Scientist: The target is a CSD domain-containing protein from Gammaproteobacteria.

Its sequence is: MQTGVVKWFNNAKGYGFILSDIGHVDIFAHYSAIEMEGYRTLKAGQCVSYETVDGAKGLHASHIKLLETVHVPTAQFNDNKQAEPTKRSNLSESAETT

The starting minibinder is: SPYQAAAVTAKVMQLVKGMTRRQRRAVLRKLRKLLRALRSGKASPAELLRLFSSFGEVLQKSLDENGMTEEDERIVDSTLDILMAMINAA

Here is the predicted structure of the unmutated complex.
């Protein structure tokens, strides 16, 4: 079982990509692999679990399920939002506390 | 095909009209990289999908930041359809 976040998903075409939490690998996601009630679709930002299938055209997701728990990576430095404006170098992992 | 590449480029040029210069450069850079890989005939299927995912991400983010119109959605759908057909044919 792998986890990731939906990068993008085109509803009209029924496909998109998941970014894996570990390794940051792009995983192709087709609507037929989604396990949910009702209309099978994804939205950017949704957290999912899935299994990886190594196909001829690259990694595909199978058994895609929406995760109920919101997982927010705390190691992300965003130019958008941090509750406190730390100065910042992009890769400084020690500069957060003051 | 050269015709598919030209059609995609024209559609993306329509989509980037409302973007900042930075957004436009980022979108076009990703498109050019994908089209170059397709034209070379040497990229693996996995590499082509990775480039496609990267292009789709930057395009979607840029349009969302500017407010995606219904016309933009139709052009995006058509653009992705042509690109996926090119990838599947490679």
């Amino acid at each position: 079982m792998q986890t990731g976040v939906v990068k993008w998903f085109n509803n009209a075409k029924g496909y998109g990509f998941i970014l894996s939490d570990i390794g940051h690998v792009d995983i192709f996601a087709h609507y037929s692999a989604i396990e949910m009630e009702g209309y099978r679709t994804l939205k950017a930002g949704q957290c999912v679990s899935y299994e990886t299938v190594d196909g001829a055209k690259g990694l595909h997701a199978s058994h895609i399920k929406l995760l109920e728990t919101v997982h927010v990576p705390t190691a992300q430095f965003n130019d958008n939002k941090q509750a406190e404006p730390t100065k910042r170098s992009n890769l400084s992992e020690s500069a957060e506390t003051t | 095909s050269p015709y598919q590449a030209a059609a995609v480029t024209a559609k993306v040029m329509q989509l980037v009209k409302g973007m900042t210069r930075r957004q436009r450069r980022a979108v076009l850079r990703k498109l050019r990289k994908l089209l170059r890989a397709l034209r070379s005939g040497k990229a693996s299927p996995a590499e082509l999908l990775r480039l496609f995912s990267s292009f789709g991400e930057v395009l979607q983010k840029s349009l969302d930041e500017n407010g995606m119109t219904e016309e933009d959605e139709r052009i995006v759908d058509s653009t992705l359809d042509i690109l996926m057909a090119m990838i599947n044919a490679a």

All the structures and binding effects here come from computation rather than measurement.

For the first step, tell me what the binder swap L49->M does to predicted affinity for the target.

Colleague: It raises predicted affinity, so this variant becomes the parent, the design that further swaps build on. In binder helix 3, L49 rests against target F17. With methionine the pose shifts, and the side chain reaches target F28 as well. A longer, more flexible chain probably fits across these aromatic rings better than branched leucine.

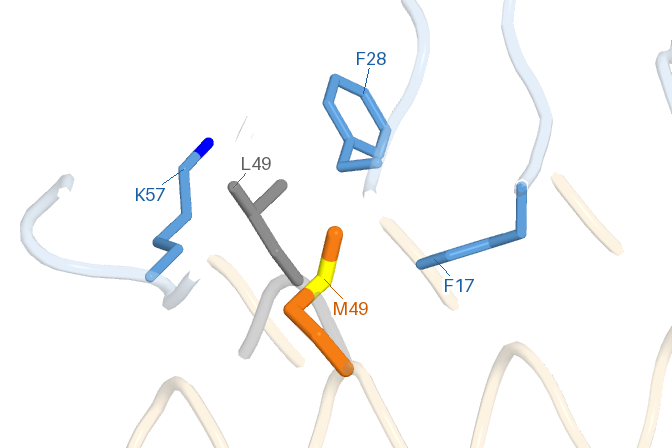
L49->M, with the old side chain in gray, the new one in orange, and target F17, F28 and K57 in blue. Only one of the repeated predictions is pictured each time, with dashes for its possible hydrogen bonds; the text goes by what most predictions agree on, which may be fewer bonds.

Scientist: Is the D77->N variant predicted to bind less well than the parent?

Colleague: No, it is predicted to bind better, and the swap is kept. Both side chains, in binder helix 4, hydrogen-bond to target N10 and lie against target K13. The neutral amide preserves what the charged aspartate does, but the contacts don't explain the gain.

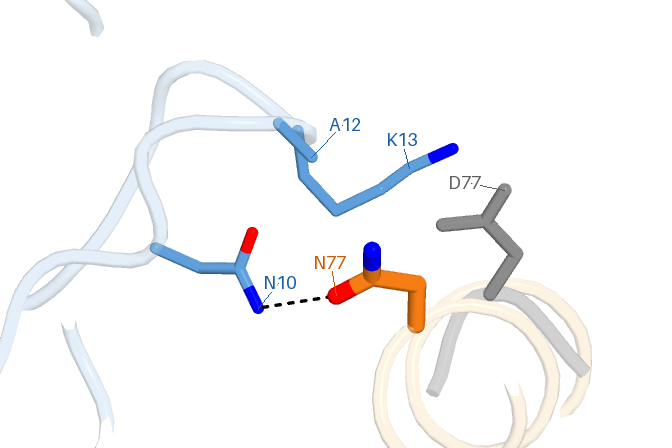
D77->N beside target N10, A12 and K13.

Scientist: True or false: the D81->L variant would outperform the parent in modelled binding.

Colleague: False, it is predicted to underperform badly, so D81 stays. This helix 4 aspartate sits against target K13 and forms a salt bridge with it. With leucine, the binder cannot be placed on the target with confidence. Losing the charge pair is a likely cause, since leucine offers nothing to the lysine's positive tip.

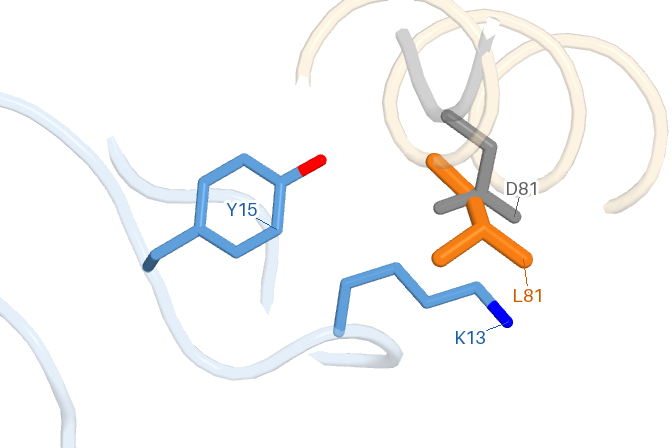
D81->L with target K13 and Y15.

Scientist: Will K61->N let the binder engage the target more strongly in the predictions?

Colleague: No, about as strongly, by the computed result, and the parent stands. Neither lysine nor asparagine makes a lasting target contact from this spot in helix 3, so the charge seems to matter little.

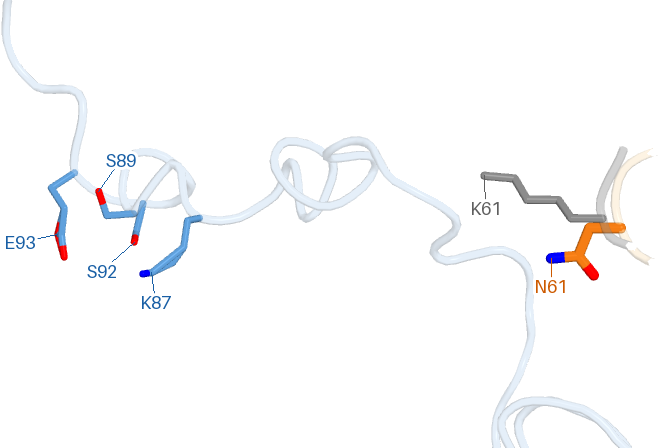
K61->N with target K87, S89, S92 and E93.

Scientist: Does the M84->W variant enhance predicted binding?

Colleague: No, it reduces predicted binding, and M84 remains. From helix 4, the methionine leans on target Y15, whereas tryptophan meets target F28 instead. The rigid double ring may be unable to settle where methionine does, and its new partner apparently doesn't make up for Y15.

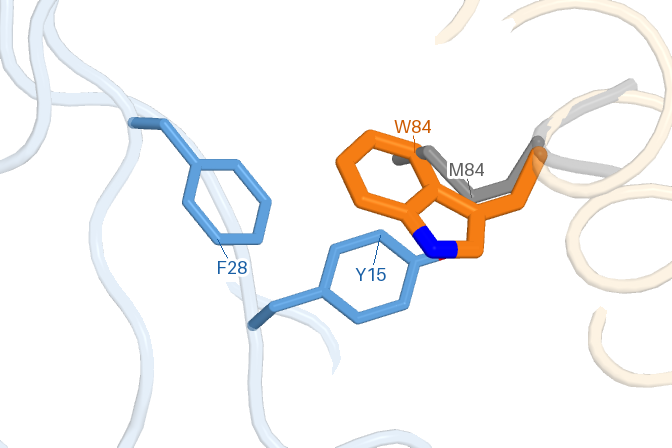
M84->W near target Y15 and F28.

Scientist: Tell me what M49->Y does to computed affinity.

Colleague: It lowers computed affinity, so the parent keeps M49, which touches target F17, F28 and K57. Tyrosine retains those, adds target G58 and H60, and hydrogen-bonds to H60. But the pose shifts: binder M84 gains target F28, while binder D81 stops packing against target K13. Accommodating the ring may cost more elsewhere than it earns locally.

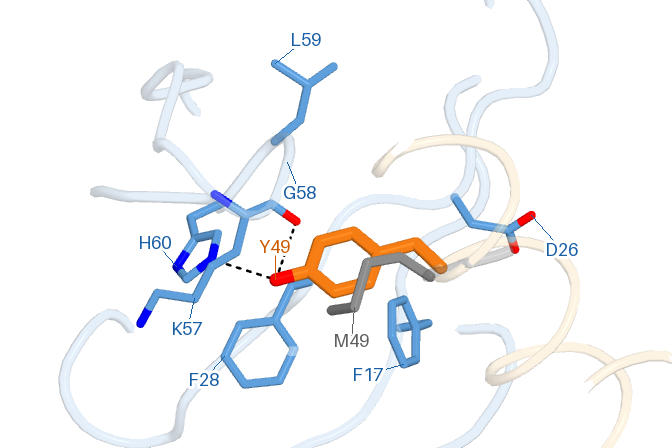
M49->Y, with the old binder laid onto the new pose, among target F17, F28, K57, G58 and H60.

Scientist: Should we expect the N77->Y variant to bind less well than the parent?

Colleague: Yes, it is predicted to bind far less well, and it is dropped. Binder N77 hydrogen-bonds to target N10 and touches target K13, while the tyrosine variant has no reliable modelled pose. That leaves no new contacts to inspect, but a bulky ring plausibly lacks room there.

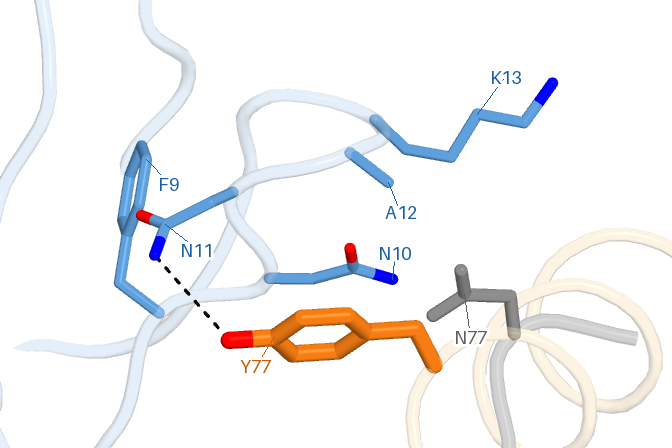
N77->Y alongside target F9, N10, N11, A12 and K13.

Scientist: True or false: the G56->V + M68->I variant would beat the parent in predicted binding.

Colleague: False, it is expected to fall short, and neither swap is kept. In helix 3, G56 only grazes target W8. Valine presses on that ring, and binder L80 loses its own contact with it. Binder position 68, in a loop, has no stable target contact with either side chain. Crowding at W8 is a reasonable suspicion, though this step cannot separate the swaps.

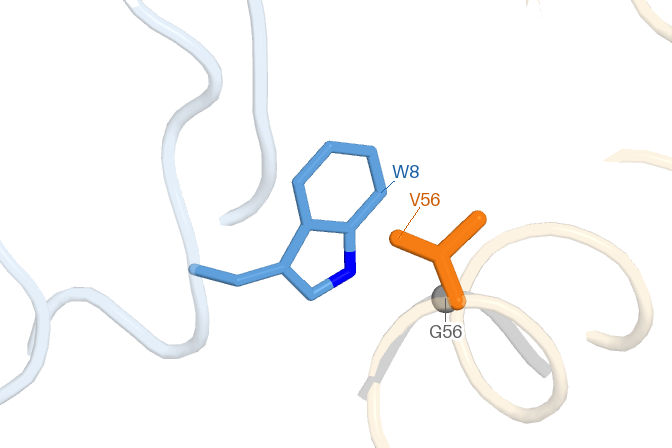
G56->V next to target W8.

Scientist: Will S54->M give stronger modelled engagement of the target?

Colleague: No, the modelled strength is about the same, so the parent is unchanged. S54, in helix 3, just brushes target K7. The pose shifts, but methionine does no more than serine, so its extra hydrophobic length seems to find little use.

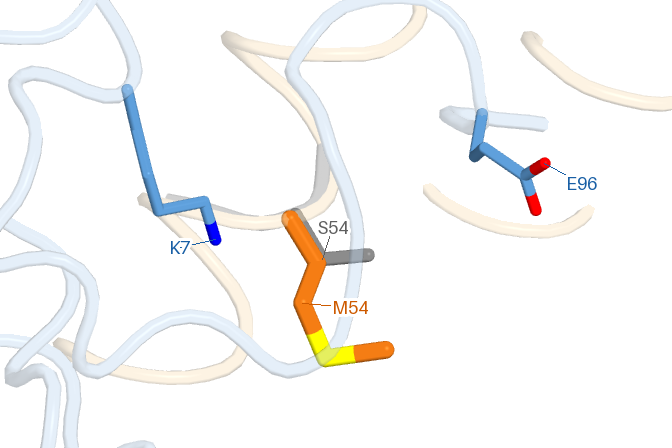
S54->M with target K7 and E96.

Scientist: Does the A89->M variant enhance computed binding?

Colleague: No, computed binding is essentially unaltered, and A89 stays. This position near the end of helix 4 makes no consistent contact with the target before or after the swap.

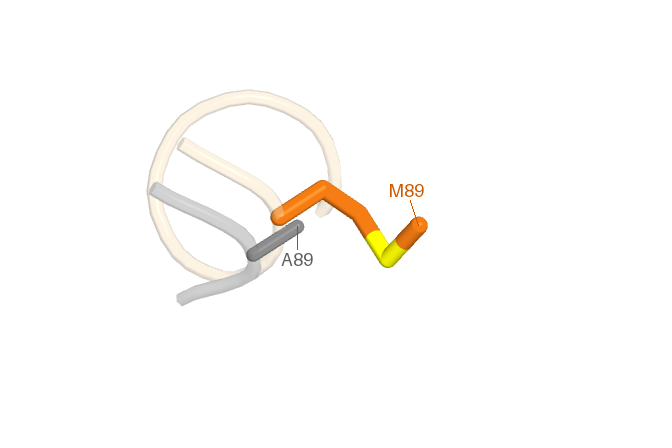
A89->M, with no target residue close enough to be drawn.

Scientist: Tell me what E57->K does to expected affinity.

Colleague: It lowers expected affinity, so the swap is set aside. Binder E57, in helix 3, lies along target K7 and forms a salt bridge with it. The new lysine still touches K7, but the bridge is gone, and binder L80 loses target W8. Turning an attractive pair into neighbouring positive charges probably accounts for the drop.

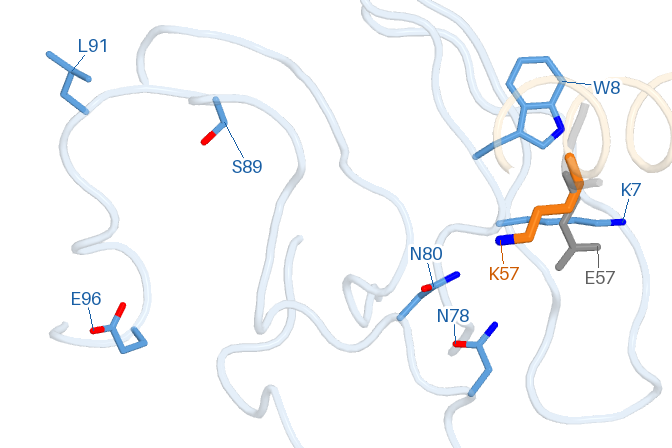
Binder E57->K with target residues including K7 and W8.

Scientist: Is the E73->Y variant modelled to bind less well than the parent?

Colleague: Yes, its predicted binding is weaker, and E73 is retained. Neither side chain holds a steady target contact from this helix 4 position. The pose shifts, but the contacts offer no clear reason for the loss.

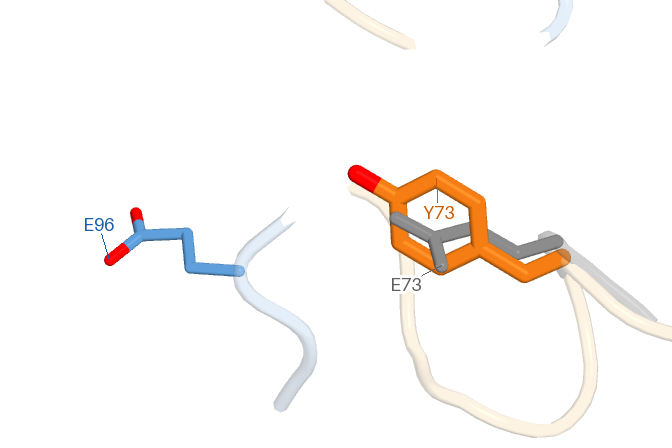
E73->Y and target E96, with the old binder superimposed on the new pose.

Scientist: True or false: the S54->Y variant would outperform the parent in computed binding.

Colleague: False, the prediction is roughly a tie, and the parent stands. Serine skims target K7, and tyrosine skims both K7 and target D26 without settling against either. As with methionine, added bulk here seems tolerated but unrewarded.

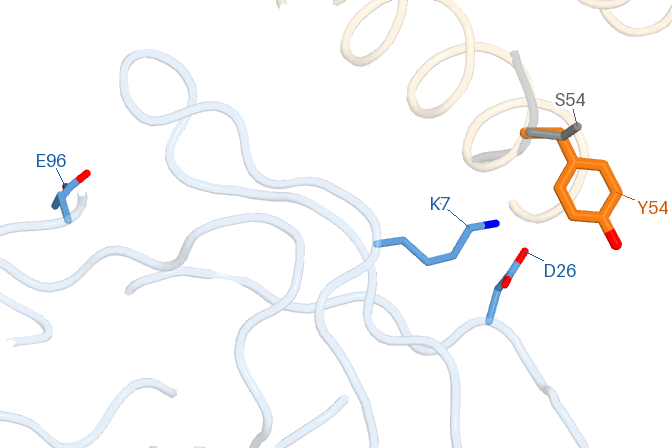
S54->Y with target K7, D26 and E96.

Scientist: Is P45->G expected to let the binder engage the target more strongly?

Colleague: Yes, more strongly in the prediction, and this variant becomes the parent. In helix 3, P45 rests against target K57, a loop residue that glycine hardly touches. Less contact therefore goes with a better result. Removing the rigid proline ring may give the target loop room or let the binder backbone relax.

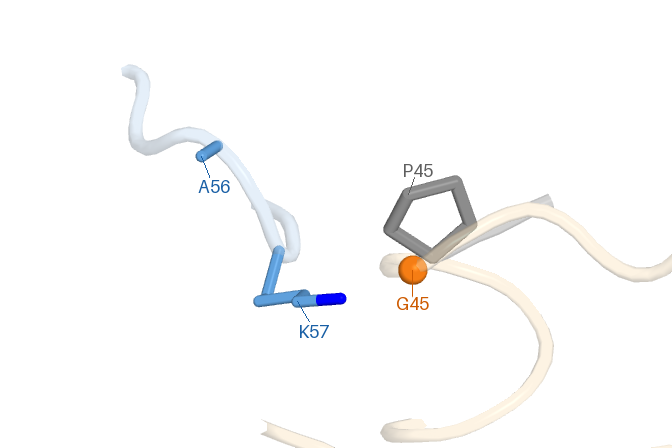
P45->G beside target A56 and K57.

Scientist: Does the G56->V + E57->A variant enhance modelled binding?

Colleague: No, it reduces modelled binding, and both swaps are dropped. Valine again turns a glancing touch on target W8 into packing. Binder S53 gains a hydrogen bond to W8, but binder Q60 and L80 no longer lie against it. Alanine still touches target K7 but cannot make the glutamate's salt bridge. Either swap could contribute.

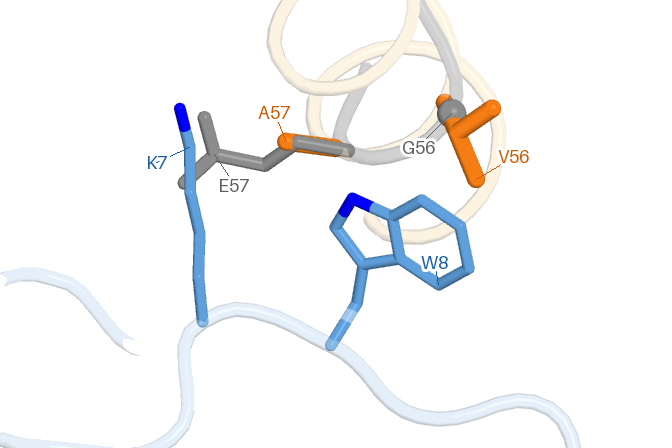
G56->V + E57->A with target K7 and W8.

Scientist: Tell me what G45->N does to predicted affinity.

Colleague: It lowers predicted affinity, so G45 stays. Where glycine scarcely reaches target K57, asparagine packs against it and hydrogen-bonds to the backbone of target A56. However, binder M49 loses its contact with K57. Together with the proline result, this suggests that the target loop is better left some room.

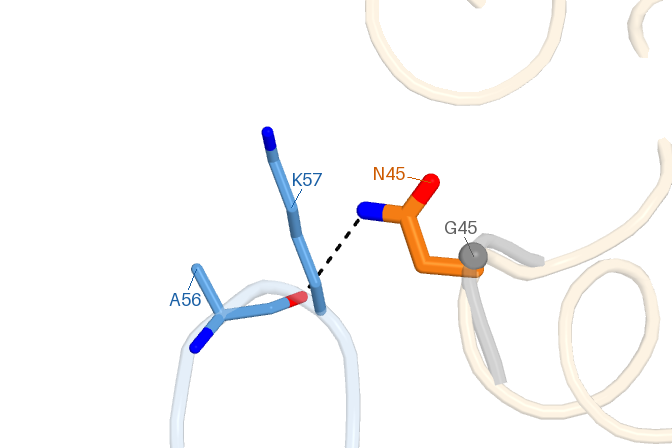
G45->N near target A56 and K57, with the old binder overlaid on the new pose.

Scientist: Is the A90->Q variant predicted to bind less well than the parent?

Colleague: No, it is predicted to bind about as well, and the parent is unchanged. The binder's terminal residue only brushes target K57, whether alanine or glutamine, so the longer polar chain appears to add little.

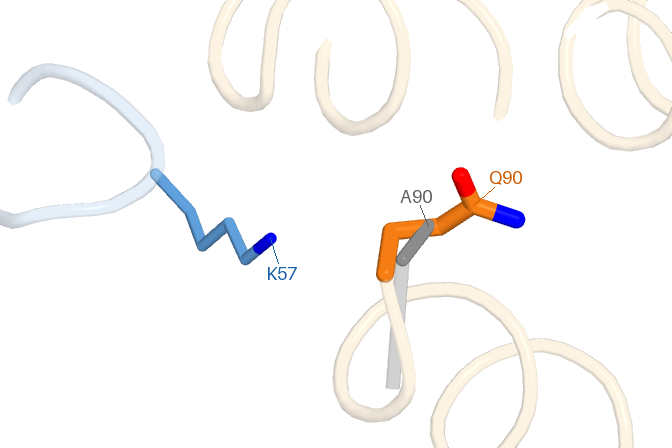
A90->Q with target K57.

Scientist: True or false: G56->V on its own would outperform the parent in modelled binding.

Colleague: False, it is predicted to underperform, so G56 remains. Valine bears on target W8, which glycine barely reaches. Binder S53 gains a hydrogen bond to W8 but loses its hydrogen bond and packing with target D26, and binder Q60 comes off W8. Valine is thus unfavorable even alone. Every variant carrying it loses another binder contact with W8, suggesting that glycine leaves space the ring needs.

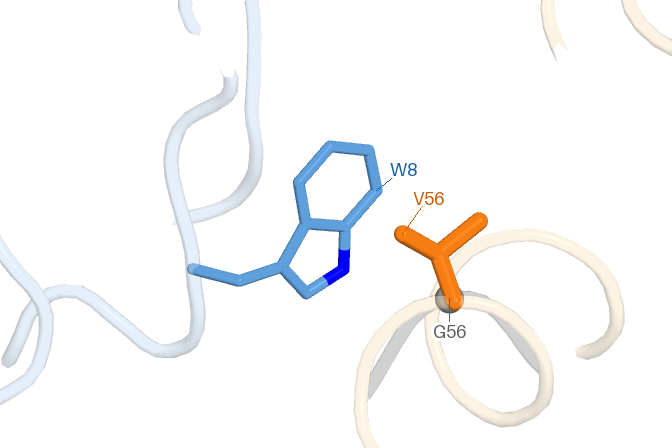
G56->V and target W8.

Scientist: Will S54->D + N77->A let the binder engage the target more strongly in the predictions?

Colleague: Yes, predicted binding is stronger, and both swaps are kept. Where S54 only grazes target K7, aspartate forms a salt bridge with it, despite sitting near the like charge of target D26. A77 still touches target K13 but gives up asparagine's hydrogen bond to target N10.

Elsewhere, binder A46 gains a backbone-to-backbone hydrogen bond with target K57, and binder M84 reaches target F28. Binder E57 loses its bridge to K7, and binder Q60 its packing against target W8. The new charge pair may supply what methionine and tyrosine cannot at position 54, but neither swap appears alone, so neither can take the credit.

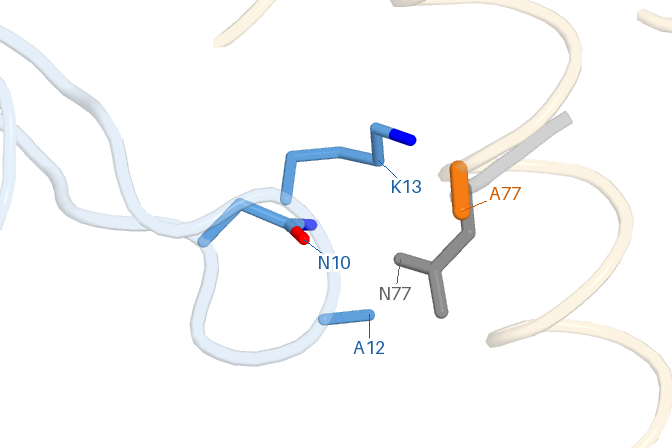
N77->A beside target N10, A12 and K13.

Scientist: Which design comes out best overall?

Colleague: That one, which is predicted to bind far better than the start. Relative to the starting sequence, it carries P45->G + L49->M + S54->D + D77->A.

Its sequence is: SPYQAAAVTAKVMQLVKGMTRRQRRAVLRKLRKLLRALRSGKASGAELMRLFSDFGEVLQKSLDENGMTEEDERIVASTLDILMAMINAA

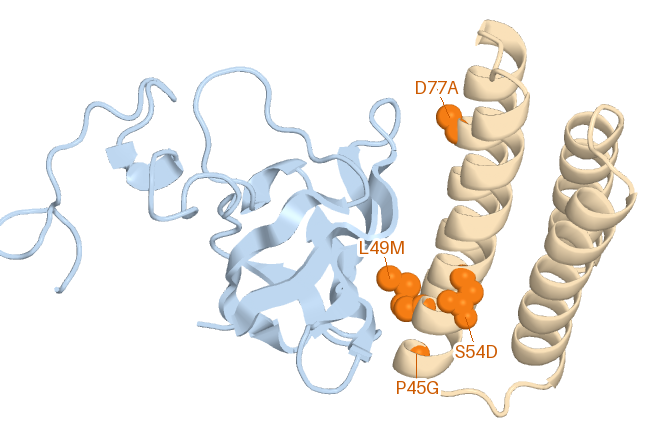
The whole final complex, with the target in pale blue, the binder in pale orange, and the side chains that differ from the start as orange spheres.

Scientist: So what does this target want from a binder?

Colleague: The predictions favor hydrophobic side chains from helices 3 and 4 covering the aromatic residues on the target's strands, W8, Y15, F17 and F28. Binder M49, F52, L80 and M84 do that job. Flexible methionine fares better than leucine or tyrosine at 49, and better than tryptophan at 84.

Around that patch, they favor acidic partners for the target's lysines: binder D81 for K13, and binder E57 or D54 for K7. In the best design, binder S53 also hydrogen-bonds to target K7, W8 and D26, binder Q60 to target N10, and binder A46 and I87 make backbone hydrogen bonds with target K57. The roles of these hydrogen-bonding residues, like those of F52 and L80, rest on modelled contacts alone.

They also favor leaving room, with glycine at binder positions 45 and 56 and a compact neutral residue at 77, either asparagine or, alongside D54, alanine. They argue most strongly against leucine at 81 and tyrosine at 77, and also against lysine at binder position 57 and tyrosine at 73. An added contact is worth judging by what its neighbours lose, since larger side chains at 45, 49 and 56 touch more of the target yet weaken predicted binding.